How can a binder cover exposed hydrophobic side chains while also accommodating the lysines and arginine beside them? That is the problem posed by a largely helical site on a YfiR family protein from Catalimonadaceae. All structures and binding effects described here are computed, not measured.

Target sequence: MKKITTVLFFIVFLSGYAQAQEYKYHPIFIYNFSRYIEWPDSQNNTDFVVSVIGKAEAYREMVDISEKKKTIKNRNFVVRQCSDISEANKSDIVFITRGTRIKPEEIQQLRATGTLVITELDNIVQKGSHINFIATQDSKLGFELNSQAASDTGFKVAGALATLATKTY

Starting binder, a nanobody: QLQLVETGGGLVKPGGSLRLSCVVSGFIIIPFVMAWVRQAPGKELEWVSSISGFEAKTYYEDSVKGRFTISTDNAKNTLYLQMSSLKPEDTAVYYCARRLDEDDDYDYWGQGTQVTVSS

Predicted structure:
């Protein structure tokens, strides 16, 4: 009884630790997207704004990279936590994490203002985001690129970045 | 857990070749700058080569240009260093290392693999 309880406690602890690293790498990808994608127009401000909608862990991990990398494209790297798209106005990037209820029309509204829309949702084509994160086996992280959405909204994506995408549409 | 494991070192005669491998687990190499760094006996760490996935470019220290080739296999999450025309001066422990970009310090290192170039 006591030995089994001790082993179970360690297993639960290790499982919890692994789950706490869910968004460790998404900010690294987003930082790279910010460097290797050209925006159609600058959002006339001194800040490069990344707004996060959904999981608080994704926001915290995004803040961590912004503290390490103070600027993007010579603008102050600012991260915002937003509860919905109405709070994400004047963002250079909006990251919408999984489990967020959002409609394609809301993504279209963000796209229309020169915002790069990055999601962690299903069906990138139906939703209309520019980039969609996907999870692979063995904790690998990949992404889909919506080339039509990028073309339609005037974003220029470096060819090297497109070749890193798991799928391009 | 996060690991970088170097293999492929050994004893080789001058003019010979070796291929080093760094198998990475616990993170995806694509968004990082991956590097080979070496330390000869009694010497400081010396950067050898880097590869940037998003930039799709390779970089080499002058003394190894034309002799060494860095590459990745993203499907295997593995970094390589193909070394040819080896010289006694290439004798060192070779480390695989990760950093966010060119302005950052290396934050994760492998344990190293010994390369010895000797008659």
């Amino acid at each position: 009884m006591k030995k089994i309880t001790t082993v179970l406690f360690f297993i639960v602890f290790l499982s919890g630790y692994a789950q706490a690293q869910e968004y460790k790498y998404h900010p690294i990808f987003i930082y790279n997207f910010s460097r290797y994608i050209e925006w159609p127009d600058s959002q006339n401000n001194t800040d490069f704004v990344v707004s996060v909608i959904g999981k608080a862990e994704a926001y915290r991990e995004m803040v961590d990279i912004s503290e390490k990398k103070k600027t993007i494209k010579n603008r102050n790297f600012v991260v915002r936590q937003c509860s919905d798209i109405s709070e994400a106005n004047k963002s250079d990037i909006v990251f919408i994490t999984r489990g967020t209820r959002i409609k394609p029309e809301e993504i279209q509204q963000l796209r229309a203002t020169g915002t790069l829309v990055i999601t962690e949702l299903d069906n990138i084509v139906q939703k209309g985001s520019h980039i969609n994160f996907i999870a692979t086996q063995d904790s690998k992280l990949g992404f889909e690129l919506n080339s039509q959405a990028a073309s339609d909204t005037g974003f220029k994506v470096a060819g090297a970045l497109a070749t890193l995408a798991t799928k391009t549409y | 857990q996060l690991q970088l494991v170097e293999t492929g070192g050994g004893l080789v005669k001058p003019g010979g070749s070796l291929r080093l491998s760094c198998v990475v687990s616990g993170f995806i190499i694509i968004p990082f700058v991956m590097a080979w760094v070496r330390q000869a006996p009694g010497k400081e760490l010396e950067w050898v080569s880097s590869i940037s996935g998003f930039e799709a470019k390779t970089y080499y220290e002058d003394s190894v240009k034309g002799r060494f080739t860095i590459s990745t296999d993203n499907a295997k999450n593995t970094l390589y260093l193909q070394m040819s025309s080896l010289k006694p001066e290439d004798t060192a422990v070779y480390y695989c290392a990760r950093r966010l970009d060119e302005d950052d310090d290396y934050d994760y290192w492998g344990q190293g693999t010994q390369v010895t170039v000797s008659s």

Residues are numbered sequentially along each chain, not by an antibody scheme. Each candidate makes one mutation in the template, the best design so far.

Binder Phe32, in CDR1, rests against target Tyr25 and Ile28. Does phenylalanine 32 to valine leave binding intact?

Prediction: No, it greatly impairs binding. The candidate cannot be placed reliably on the target. Valine is probably too short to cover the two helical residues.

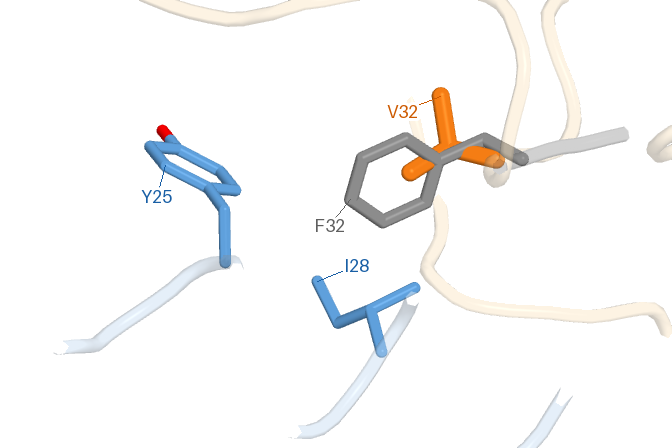
Phenylalanine 32 to valine, with the old side chain gray, the new one orange, and target Tyr25 and Ile28 blue. In every panel, a dashed line is a polar contact in that particular model; the text counts only contacts that most of the models share.

Give me a call on phenylalanine 32 to leucine, at the same contact with target Tyr25 and Ile28: keep, cut, or indifferent?

Prediction: Cut; binding worsens sharply, again without a trustworthy pose. Since both aliphatic replacements fare badly, the ring's size or flat face probably matters.

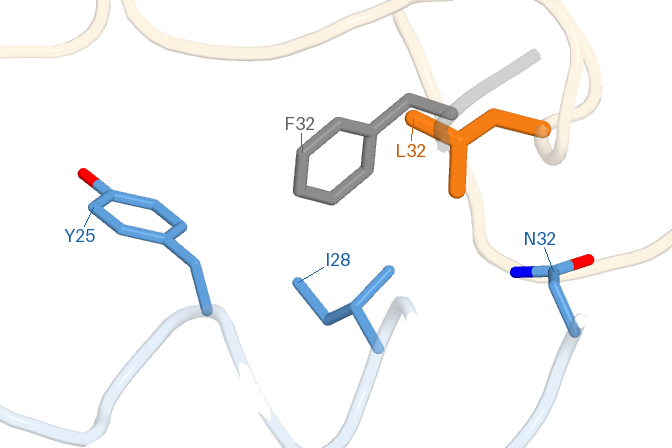
Phenylalanine 32 to leucine, beside target Tyr25, Ile28 and Asn32.

Binder Pro31 touches target Ile28 and Phe29, and its backbone hydrogen-bonds to target Asn32. What's the verdict on proline 31 to alanine?

Prediction: Unfavourable, with weaker binding. The new pose is uncertain, but proline may supply both packing surface and a restraint on CDR1.

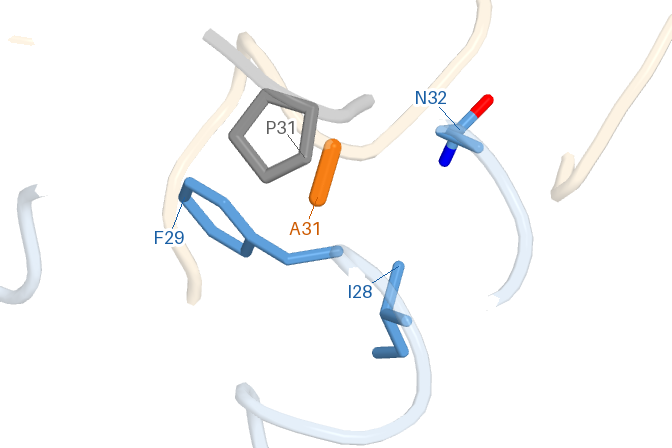
Proline 31 to alanine, near target Ile28, Phe29 and Asn32.

Binder Phe54, in CDR2, nestles among target Asn32, Phe33, Tyr36, Leu161 and Leu164. Does phenylalanine 54 to glutamine leave binding intact?

Prediction: No, binding is much weaker, and no dependable pose emerges. A polar amide likely suits this mostly hydrophobic pocket poorly.

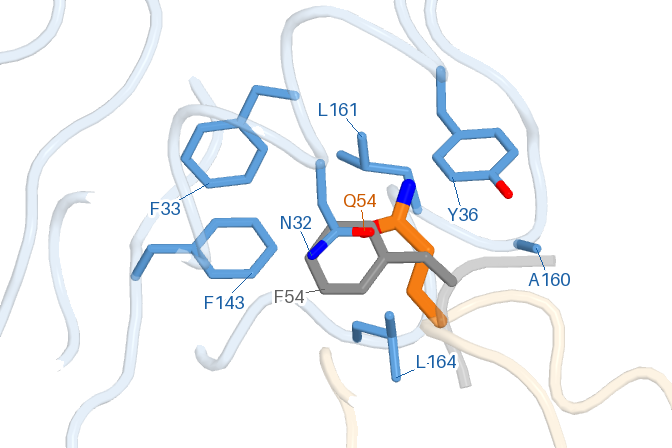
Phenylalanine 54 to glutamine, laid onto the template's pose among target Asn32, Phe33, Tyr36, Leu161 and Leu164.

Binder Gly26, in CDR1, makes a backbone hydrogen bond to target Tyr25. Is glycine 26 to phenylalanine one to keep, cut, or regard as indifferent?

Prediction: Keep; binding improves. The hydrogen bond persists, and binder Ile30 gains contact with target Phe29. The new ring shows no packing of its own, so the benefit may be indirect. Phe26 joins the template.

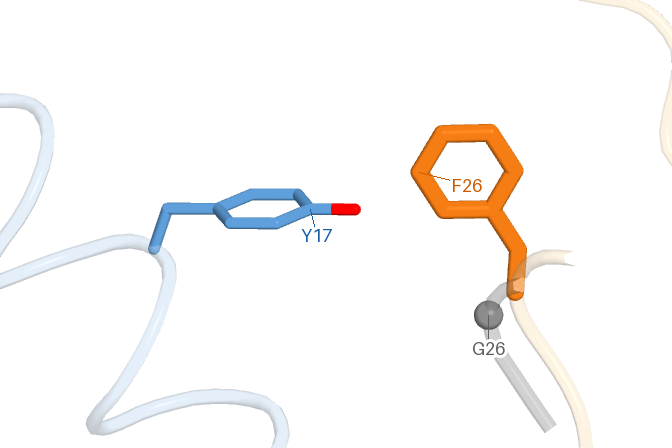
Glycine 26 to phenylalanine, shown with target Tyr17.

Binder Asp104, in CDR3, forms a salt bridge with target Lys69. What's the verdict on aspartate 104 to asparagine?

Prediction: Unfavourable; binding weakens. Asparagine hydrogen-bonds to the lysine, and binder Asp103 takes up a salt bridge with it. That apparently does not make up for the charge lost at 104.

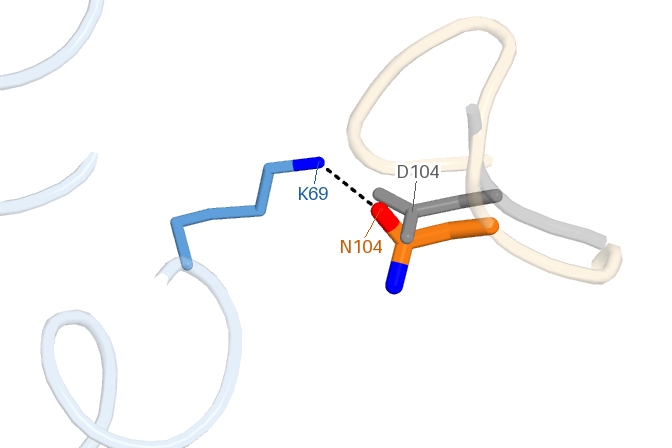
Aspartate 104 to asparagine, beside target Lys69.

Does aspartate 104 to tyrosine, replacing the same partner of target Lys69, leave binding intact?

Prediction: No, it impairs binding. Tyrosine lies against target Lys68 and Lys69, and binder Asp103 again pairs with the latter. The pose shifts, costing the backbone hydrogen bonds of binder Phe26 and Pro31 and the contact of binder Ile30 with target Phe29. Both replacements suggest that a negative charge belongs here.

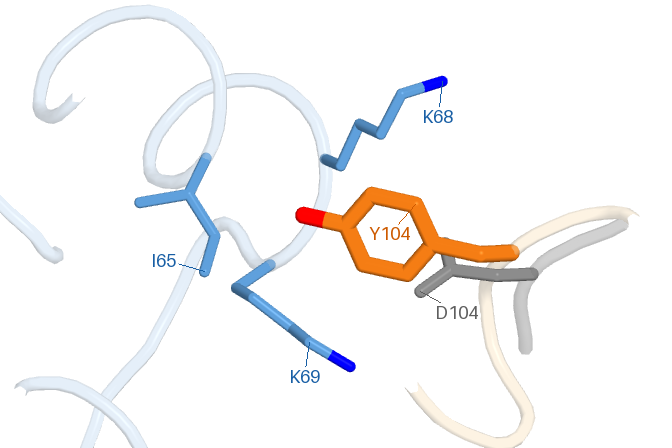
Aspartate 104 to tyrosine, with the old binder laid onto the new pose near target Ile65, Lys68 and Lys69.

Binder Glu55, in CDR2, leans on target Tyr36. Give me a call on glutamate 55 to tryptophan: keep, cut, or indifferent?

Prediction: Cut; binding worsens. Tryptophan touches target Arg35 and Tyr36 and adds a backbone hydrogen bond to the tyrosine, so the contacts do not explain the loss. Removing an acid near an arginine may contribute.

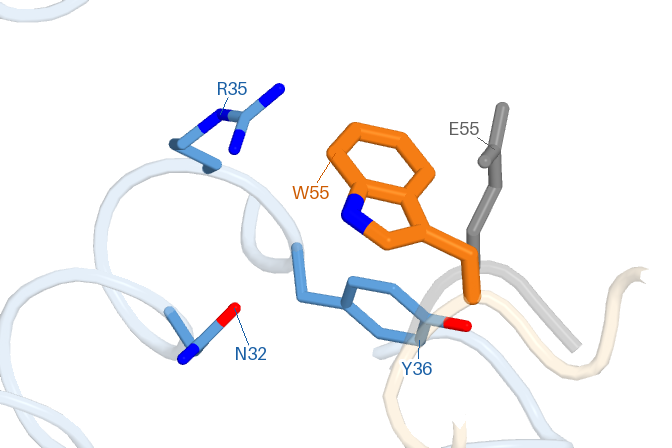
Glutamate 55 to tryptophan, near target Asn32, Arg35 and Tyr36.

Binder Ile30, in CDR1, contacts target Phe29 and Leu164. What's the verdict on isoleucine 30 to methionine?

Prediction: Neutral. Binding is about the same. Methionine reaches both residues, probably because it is similarly sized and also nonpolar. The template retains Ile30.

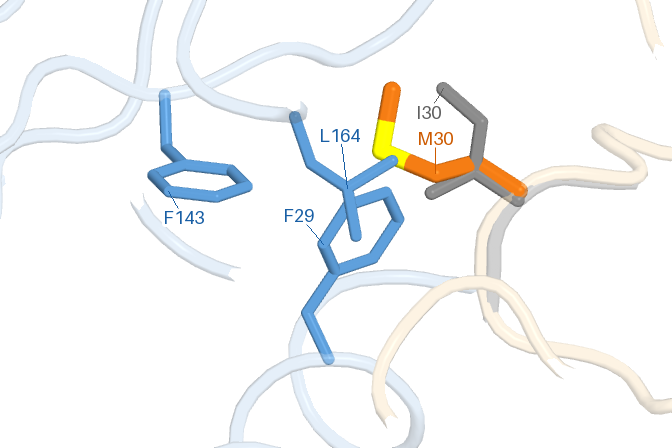
Isoleucine 30 to methionine, near target Phe29, Phe143 and Leu164.

The binder's own Ile28, in CDR1, sits against target Tyr25, Lys140 and Leu141. Does isoleucine 28 to asparagine leave binding intact?

Prediction: Yes, and it improves it greatly. Asparagine touches target Phe29 and hydrogen-bonds to the backbone of target Leu141, in a strand. Satisfying that backbone group plausibly outweighs two lost contacts: binder Phe26 with target Tyr25, and binder Ile30 with target Phe29. Asn28 is carried forward.

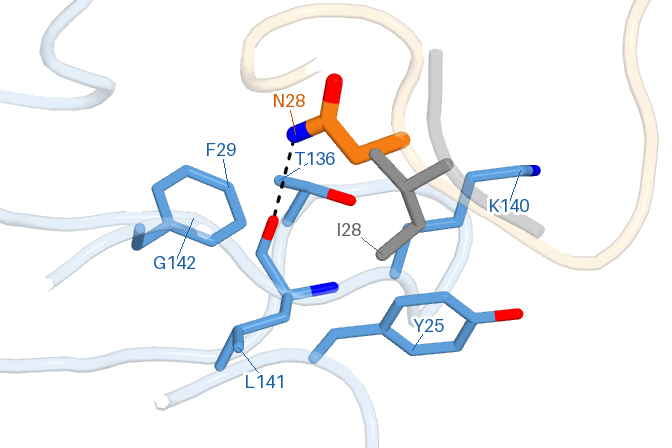
Isoleucine 28 to asparagine, among target Tyr25, Phe29, Lys140 and Leu141.

In this template, binder Pro31 still meets target Ile28, Phe29 and Asn32. Give me a call on proline 31 to alanine now: keep, cut, or indifferent?

Prediction: Cut; binding worsens severely. Alanine preserves the contact with target Phe29 and the backbone bond to target Asn32, but no longer reaches target Ile28. Lost packing and a looser loop could account for both alanine candidates.

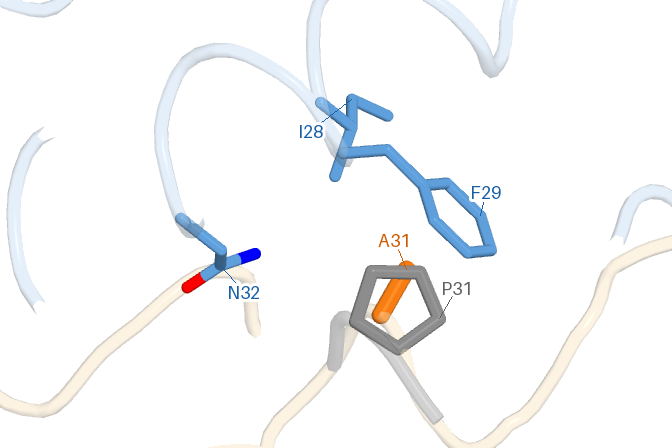
Proline 31 to alanine, beside target Ile28, Phe29 and Asn32.

Binder Gly53, in CDR2, only grazes target Leu164. What's the verdict on glycine 53 to leucine?

Prediction: Favourable: binding improves. The new side chain settles against target Leu164, probably burying hydrophobic surface that glycine leaves open. Leu53 enters the template.

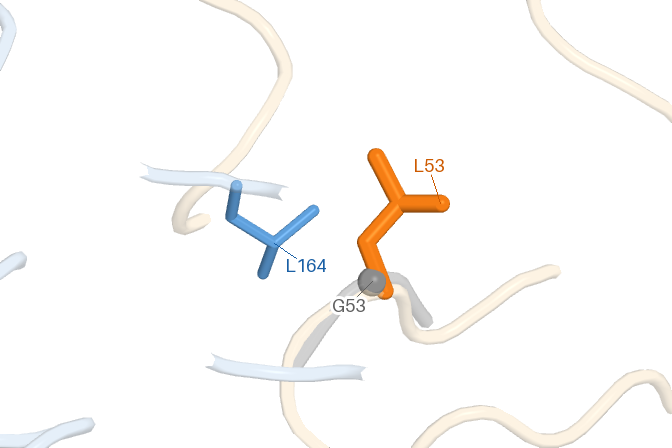
Glycine 53 to leucine, beside target Leu164.

Binder Phe26 now just brushes target Tyr25 and Lys140. Does phenylalanine 26 to glycine leave binding intact?

Prediction: Yes, essentially untouched. Glycine makes the same glancing contacts, so the ring's earlier advantage seems to depend on the surrounding sequence. The template keeps Phe26.

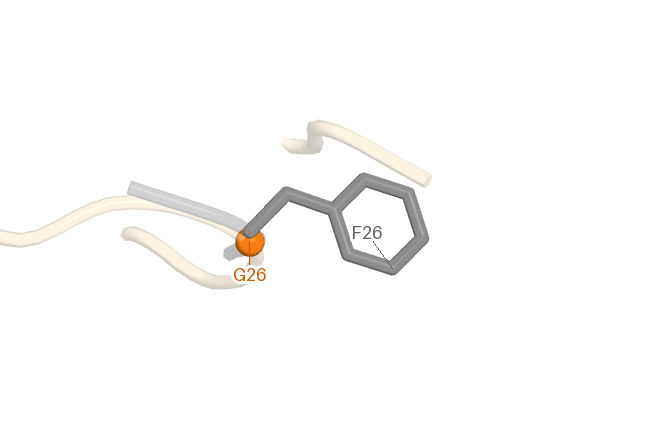
Phenylalanine 26 to glycine, with no target residue close enough to draw.

Binder Ile30 now rests on target Leu164 alone. Give me a call on isoleucine 30 to phenylalanine: keep, cut, or indifferent?

Prediction: Cut; binding is far weaker. The ring reaches target Phe29, Phe143 and Leu164, but binder Phe54 loses both of those phenylalanines, and binder Asn28 loses target Phe29. A rigid ring probably crowds its neighbours where flexible methionine does not.

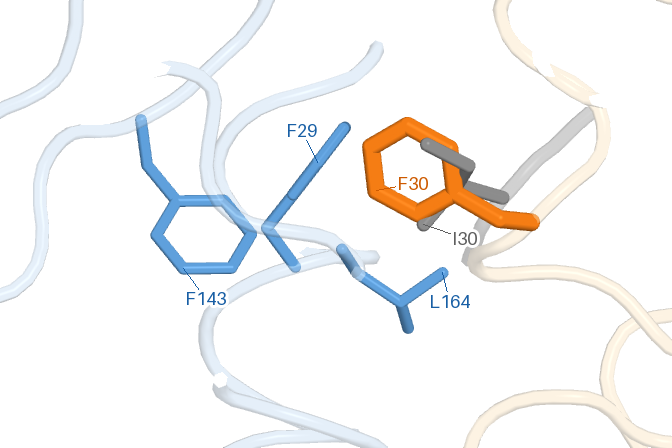
Isoleucine 30 to phenylalanine, near target Phe29, Phe143 and Leu164.

Binder Phe54 now contacts target Phe29, Asn32, Phe33, Tyr36, Phe143, Leu161 and Leu164. What's the verdict on phenylalanine 54 to leucine?

Prediction: Unfavourable, with much weaker binding. Leucine misses all three target phenylalanines, and binder Asp104 loses a salt bridge to target Lys68. Together with the glutamine result, this suggests that the pocket needs an aromatic ring's reach as well as hydrophobicity.

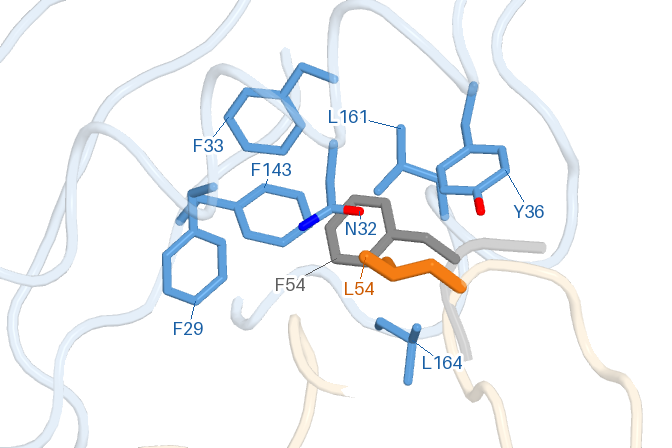
Phenylalanine 54 to leucine, among target Phe29, Phe33, Tyr36, Phe143, Leu161 and Leu164.

The best design overall carries glycine 26 to phenylalanine, isoleucine 28 to asparagine and glycine 53 to leucine. It is predicted to bind far better than the start, with a confidently modelled interface.

Its sequence: QLQLVETGGGLVKPGGSLRLSCVVSFFNIIPFVMAWVRQAPGKELEWVSSISLFEAKTYYEDSVKGRFTISTDNAKNTLYLQMSSLKPEDTAVYYCARRLDEDDDYDYWGQGTQVTVSS

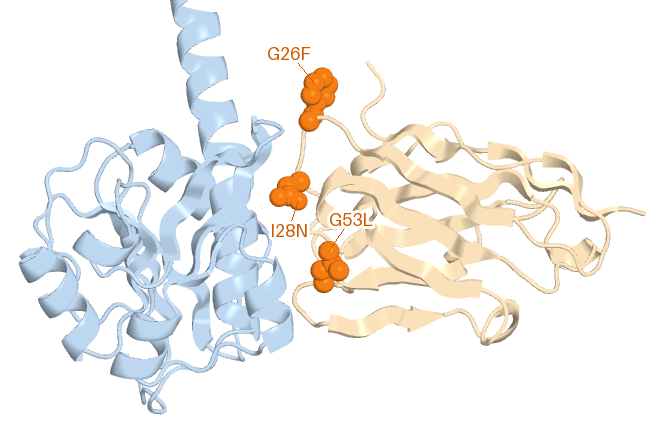
The final complex, with the target pale blue, the binder pale orange, and side chains that differ from the start as orange spheres.

The predictions favour a binder with a closely fitted hydrophobic centre: aromatic rings at 32 and 54, proline at 31, a medium-sized nonpolar side chain at 30, and leucine at 53 against target Leu164. They also favour asparagine at binder position 28, bonding to the target's strand backbone, and an acid at 104, facing target Lys68 and Lys69. Binder Asp101 and Glu102 add modelled salt bridges to target Arg35, though no candidate tests them. Phenylalanine and glycine serve about equally at 26 once Asn28 and Leu53 are present.

The changes to avoid, by these predictions, are smaller non-aromatic residues at 32 or 54, alanine at 31, a bulky ring at 30 or 55, and loss of the charge at 104.